Reading the interface of a minibinder against a Vibrio HEPN domain protein

The surface covered by the binder is built mostly from helices, with a few loop residues alongside, and it mixes nonpolar side chains with charged and polar ones. It belongs to a HEPN domain-containing protein from Vibrio. The binder, a miniprotein of 66 residues, lays two helices across it.

Target sequence: MTMQNHWLKKAAFLLHQASEHLFACTLLTCTNYLPKSHNIEKLGKLCVQVDAEFATIFPLDNKFHRRCFRRLQRAYIEARYSEHYEITVEELTYLEGEVQKLKGLVEQVCLGRGQS

Starting binder: MNKVQELKAFARRMIARIERRIAREGPTPELLRQKAQLKPQLAKALASYYVIMNILNAADEKPPEN

Backbone model:
Amino acid sequence: MTMQNHWLKKAAFLLHQASEHLFACTLLTCTNYLPKSHNIEKLGKLCVQVDAEFATIFPLDNKFHRRCFRRLQRAYIEARYSEHYEITVEELTYLEGEVQKLKGLVEQVCLGRGQS
Amino acid sequence: MNKVQELKAFARRMIARIERRIAREGPTPELLRQKAQLKPQLAKALASYYVIMNILNAADEKPPEN
Repeated sequence: MTMQNHWLKKAAFLLHQASEHLFACTLLTCTNYLPKSHNIEKLGKLCVQVDAEFATIFPLDNKFHRRCFRRLQRAYIEARYSEHYEITVEELTYLEGEVQKLKGLVEQVCLGRGQS
Repeated sequence: MNKVQELKAFARRMIARIERRIAREGPTPELLRQKAQLKPQLAKALASYYVIMNILNAADEKPPEN
């Protein structure tokens, strides 16, 4: 494994962690309930029940989007332990953009309820 | 403001909101538990995102050694 490949896989794991914890913040703030789960698809679906705009984060509407999200999901376990796990700079850049959108939506939903 | 500073400000606002609610309604066990659960989630999100930004910014150049 090259040094660049190692850093890319670390970034994928950390993007999974950022996504998980942002979903968790939403659920704790808006529902006072957080299941013990690291499954970002499950956590995301729970957030959709809080606010339908969460369905726009990590869309599955084309092959590239689906590949990126599945690689993000798998990063929780595979990015640190599987030499067969692969992710590219392009895929990471896309996923970082989605995490930024997620942060903005979490702010809007969680803080807008108290300030709008 | 850069993306890390924006996330820090977000985390402060989330905590301030629950602290205002505690001030209005009192420190009920439910509100204290909600605050205690929220703080580590915010801290972990910030820590993860800080490292992500260092990695992705370095992707156009040589990554930092430390």

Every structure and every effect on binding described here is computed, and none is measured. Each mutant carries one swap in the binder and is compared with the parent, meaning the best design so far.

What does Q41L do? The binder's Q41, in helix 2, hydrogen-bonds to target H21 and rests against A24. The swap is predicted to boost binding greatly, and this mutant becomes the parent. Leucine gives up the hydrogen bond but lies against target H21, A24 and C25. Covering this largely nonpolar patch is probably worth more than the polar bond was.

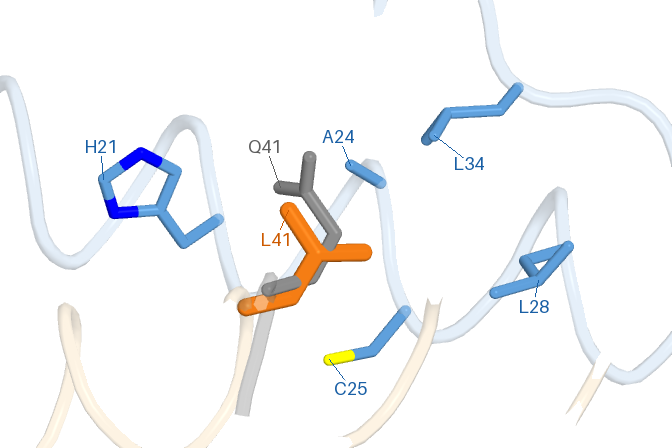
Q41L beside target H21, A24, C25, L28 and L34, with the old side chain gray, the new one orange and target residues blue. Here and below, any dashes link polar atoms that lie close in one sampled model; the discussion ignores those that don't recur across predictions.

How does F10R fare in helix 1, where the phenylalanine touches target K103, V106 and E107? It ranks far worse, and the parent stays. The model cannot place this mutant on the target with confidence, so there are no new contacts to read. A charged side chain may be a poor substitute for a ring lying on hydrocarbon.

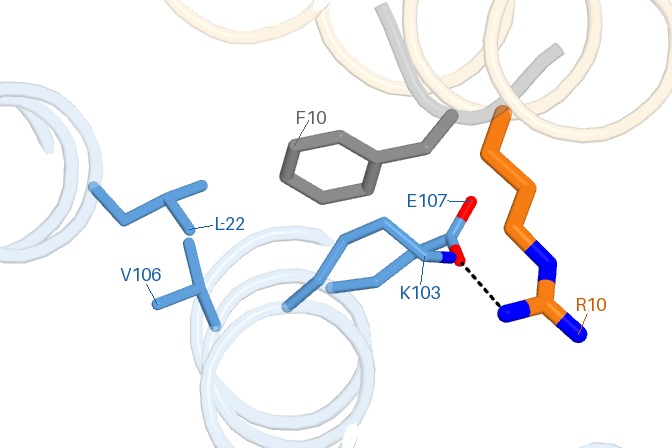
F10R with target L22, K103, V106 and E107.

What about I52V, at a helix 2 isoleucine that meets target L14 and L15? The mutant ranks higher and is carried forward. Valine keeps both leucines and also touches target A11. Being one carbon smaller, it may let the helix settle closer while keeping the contact nonpolar.

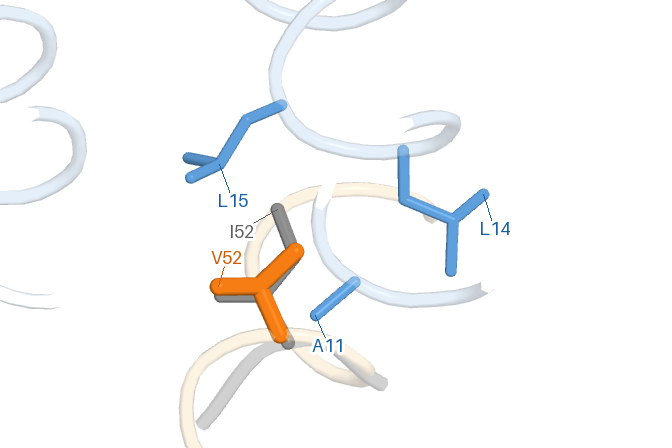
I52V with target A11, L14 and L15.

The binder's L42 sits against target C25, so what follows from L42A? By the model, this mutant is much less likely to bind, and leucine stays. Alanine hardly reaches C25. Contacts also shift along helix 1, where binder K3 loses target E96 and Q100 while binder M14 and R20 gain partners. The leucine's bulk seems to help seat the binder as a whole.

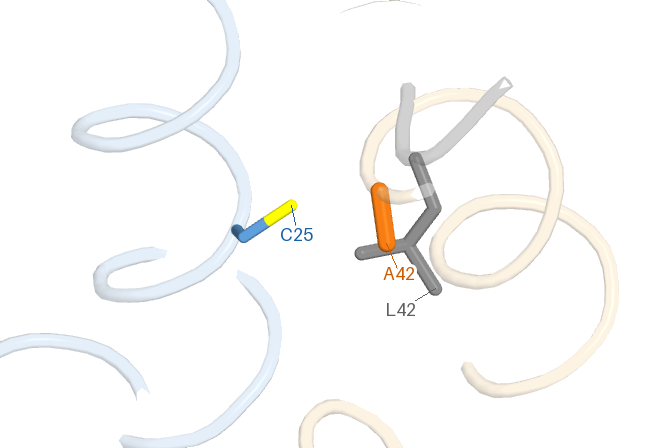
L42A next to target C25.

Does R13K change anything? The arginine, in helix 1, forms a salt bridge with target E107 and leans on L111. The mutant ranks about level with the parent, which is retained. Lysine makes both of the same contacts, suggesting that either long, positive side chain can serve.

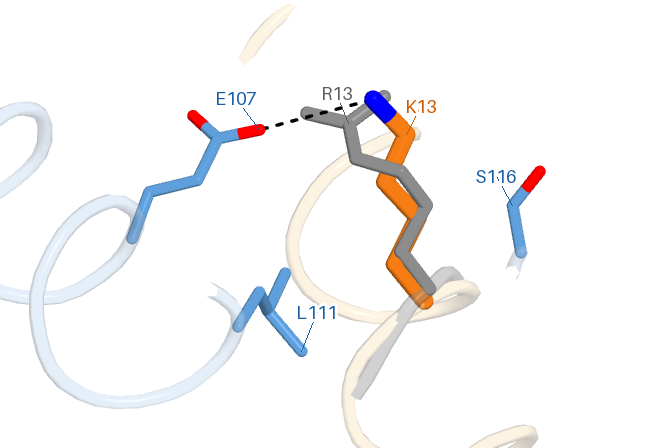
R13K with target E107, L111 and S116.

What happens with K3Q, where the lysine pairs with the charge of target E96 and lies along both E96 and Q100? The swap is predicted to diminish binding and is dropped. Glutamine finds no lasting contact with the target. The likely cost is the salt bridge, which a neutral amide cannot make.

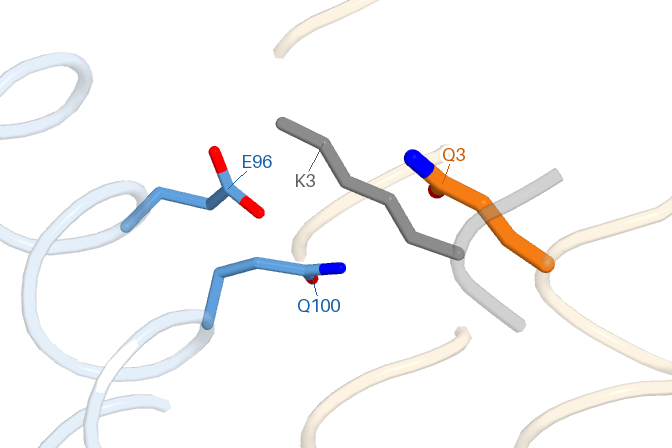
K3Q with target E96 and Q100.

In the parent, binder Q34 hydrogen-bonds to N32 in a target loop. Where does Q34R land? It ranks far lower, so glutamine stays. Arginine still bonds to N32 and also presses against it, while binder L41 loses target L34 and binder K3 sits less closely on target E96. The larger residue may disturb the fit nearby, but its own contacts do not explain the drop.

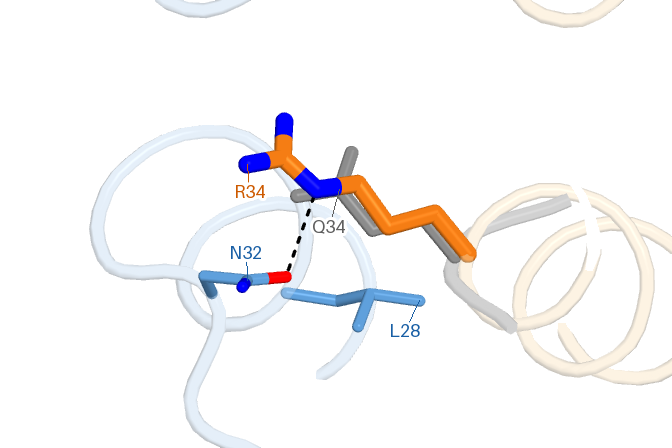
Q34R with target L28 and N32.

What is the effect of L56V, late in helix 2, where leucine contacts target L92 and E96? Predicted binding is sharply diminished, and the parent stands. Valine loses L92 and only grazes E96. It is still nonpolar, so the trouble is probably its shorter reach.

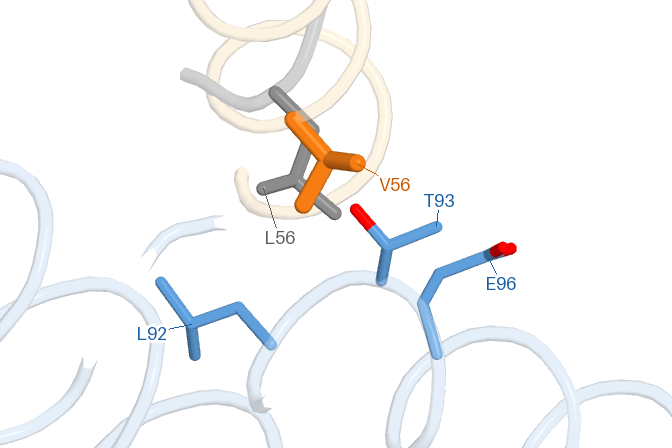
L56V with target L92, T93 and E96.

How does F10N compare? In the current parent, the ring lies among target L22, K103, V106 and E107. This mutant ranks far worse and is set aside. Asparagine touches E107 and hydrogen-bonds to it, but leaves the other partners behind. Taken with the arginine result, this suggests that the site needs a broad nonpolar face, which neither polar replacement supplies.

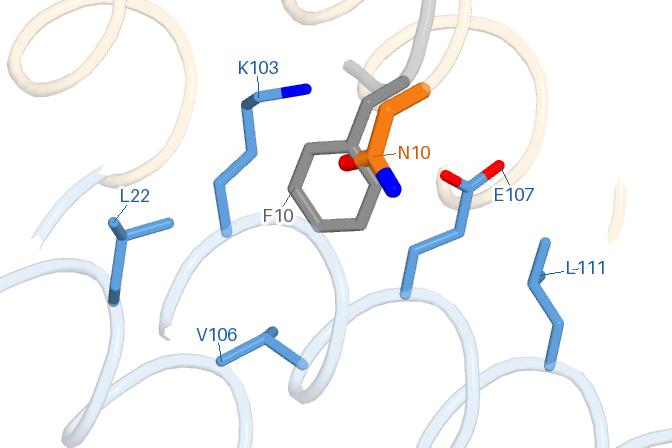
F10N with target L22, K103, V106, E107 and L111.

Binder V51 rests on target L14. What comes of V51D? The mutant ranks lower, and valine is kept. Aspartate makes only glancing contact with L14. A carboxylate prefers water to a leucine's hydrocarbon, which plausibly accounts for the loss.

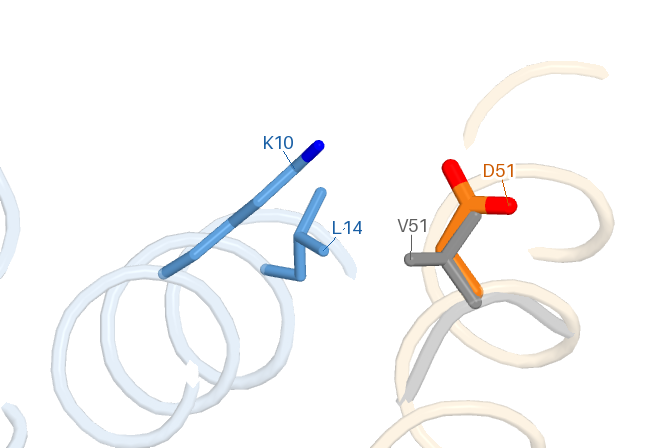
V51D with target K10 and L14.

What does the model make of L41K, with the leucine now touching target H21, A24, C25 and L34? It finds the mutant far less likely to bind, so the parent is unchanged. Lysine holds on to A24 and L34 but loses H21 and C25. Its carbon chain can partly imitate leucine, but its charged tip probably suits this patch poorly.

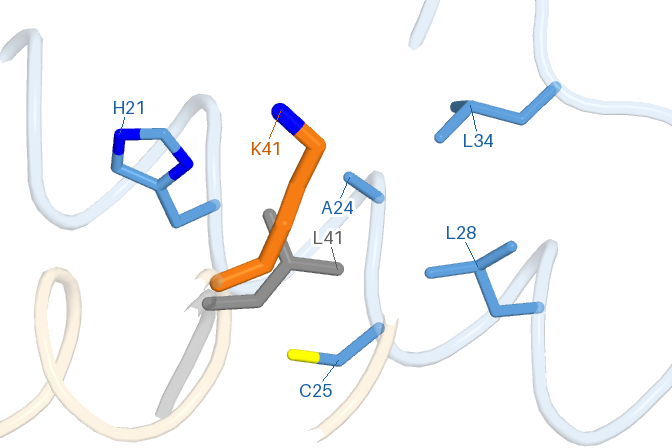
L41K with target H21, A24, C25, L28 and L34.

And L41Q, which exchanges that same leucine for the starting glutamine, now with binder V52 present? It ranks far worse, and leucine remains. The hydrogen bond to target H21 returns and A24 is still touched, but C25 and L34 are lost. Binder Q34, Q37 and L38 give up contacts too. All the comparisons at this position point toward a preference for nonpolar packing.

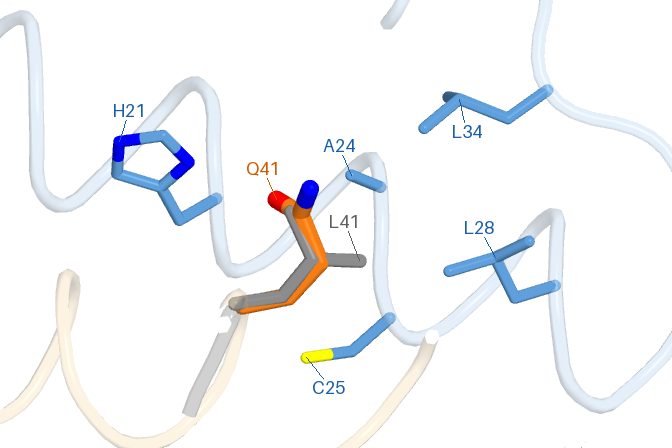
L41Q with target H21, A24, C25, L28 and L34.

One helical turn along, binder K44 lies against target H21. How does K44Y turn out? The swap is predicted to diminish binding greatly and is not kept. Tyrosine also lies against H21, so the contacts leave this result unexplained. The lysine's charge or flexibility could matter, though that is conjecture.

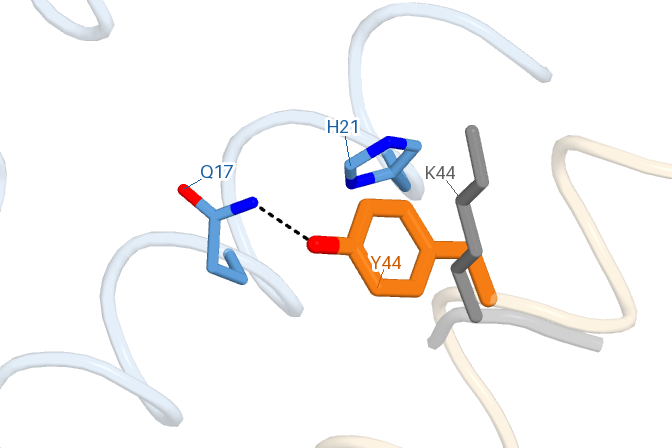
K44Y with target Q17 and H21.

What should we expect from I55G, where isoleucine meets target W7, K10 and A11? The mutant ranks far lower and is discarded. Glycine merely brushes W7, and other contacts rearrange, with binder K3 losing its salt bridge to target E96. Removing the side chain probably leaves a gap, and glycine may also loosen the helix.

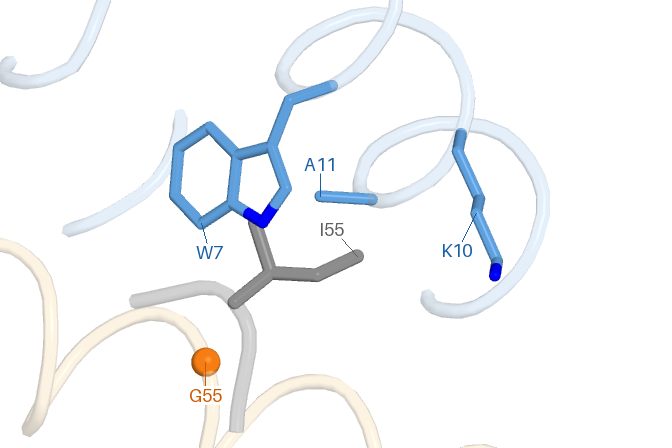
I55G with target W7, K10 and A11.

Back in helix 1, binder L7 touches target K103. What does L7F bring? This mutant ranks far better and becomes the parent. Phenylalanine keeps K103 and extends to target L22, so the larger ring likely fills nonpolar space that leucine left open. The gain comes even though binder K3 and Y49 lose some packing; K3 does keep its salt bridge.

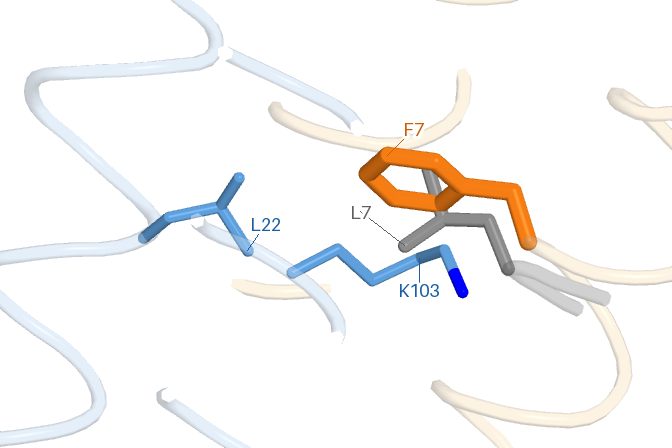
L7F with target L22 and K103.

How does the charge reversal E30R play out, given that the glutamate touches and hydrogen-bonds to target N32? Predicted binding is essentially unchanged, and the parent is kept. Arginine scarcely meets N32, which suggests that this bond contributes little, perhaps because water can readily replace it.

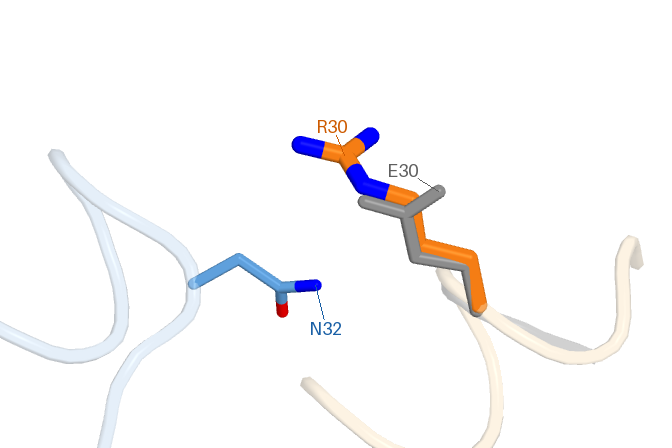
E30R next to target N32.

What of Y50H, at a helix 2 tyrosine with no persistent target contact? The mutant ranks about the same, and tyrosine stays. Histidine does not engage the target either, so the interface presumably has little stake in the choice between them.

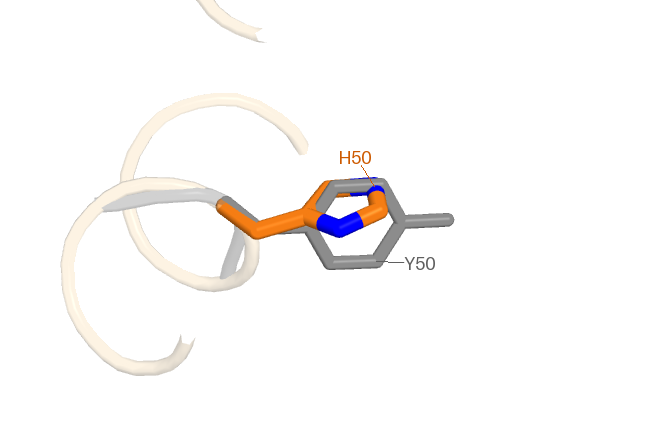
Y50H, with no target residue near enough to be drawn.

Binder M53 lies against target E96. Where does M53V rank? It comes out about even with the parent and is not adopted. Valine has no stable target contact, but binder K3 now packs against target E96, and binder Y49 against target V99. Either these gains compensate or the methionine's contact is of little value.

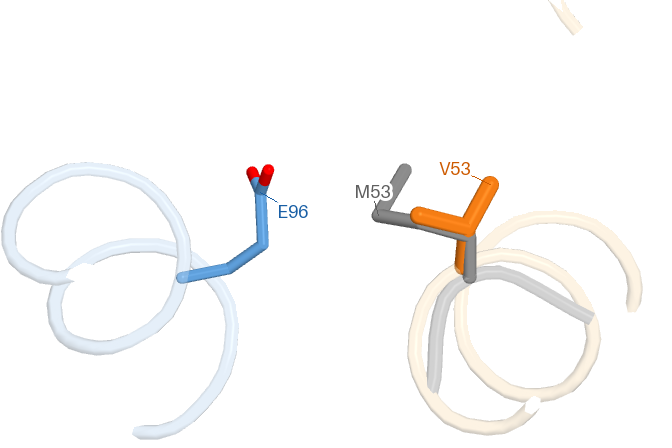
M53V next to target E96.

What results from R17Q, where the helix 1 arginine hydrogen-bonds to the backbone of target C110 and touches L111? By the model, the mutant is about as likely to bind as the parent, which stays. Glutamine keeps L111 and bonds to the backbone of target G114 instead, as does binder R24. One backbone partner appears to stand in for another.

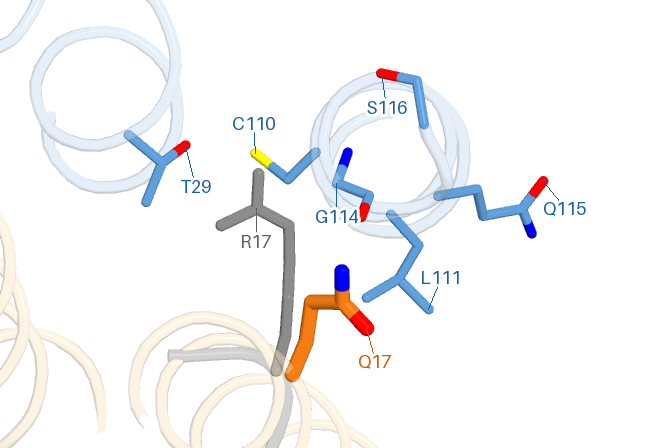
R17Q with target residues including C110, L111 and G114.

The best design overall carries Q41L, I52V and L7F. It ranks far better than the start, and its interface is predicted with confidence.

Best binder: MNKVQEFKAFARRMIARIERRIAREGPTPELLRQKAQLKPLLAKALASYYVVMNILNAADEKPPEN

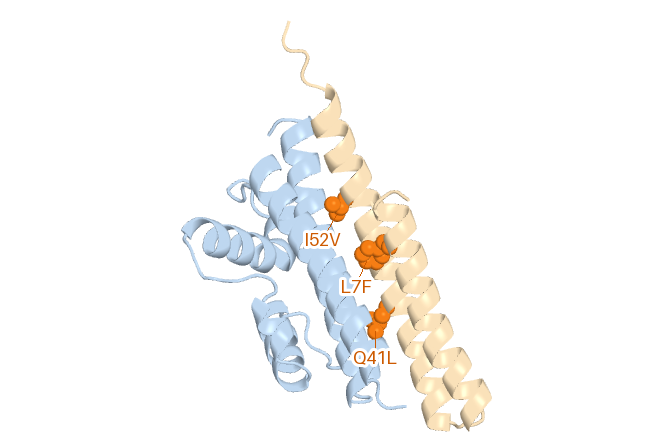
The whole complex, with the target pale blue, the binder pale orange and the changed side chains F7, L41 and V52 as orange spheres.

So what does this target want from a binder? The predictions favor nonpolar side chains sized to their sites. On helix 1, that means phenylalanines at positions 7 and 10, over target L22 and K103. On helix 2, it means leucines at 41 and 42 around target C25, valines at 51 and 52 against target L14, isoleucine at 55 by target W7, and leucine at 56 reaching target L92. Among polar binder residues, they favor K3 opposite target E96, along with Q34 and K44, although only one alternative is tested for each. Binder positions 13, 17, 30, 50 and 53 tolerate the swaps tried.

The predictions argue against polar or charged residues at binder positions 10 and 41, aspartate at 51, shortened side chains at 42, 55 and 56, loss of the charge at 3, arginine at 34 and tyrosine at 44. At positions 10 and 41, where a hydrogen bond comes at the price of nonpolar packing, they favor keeping the packing.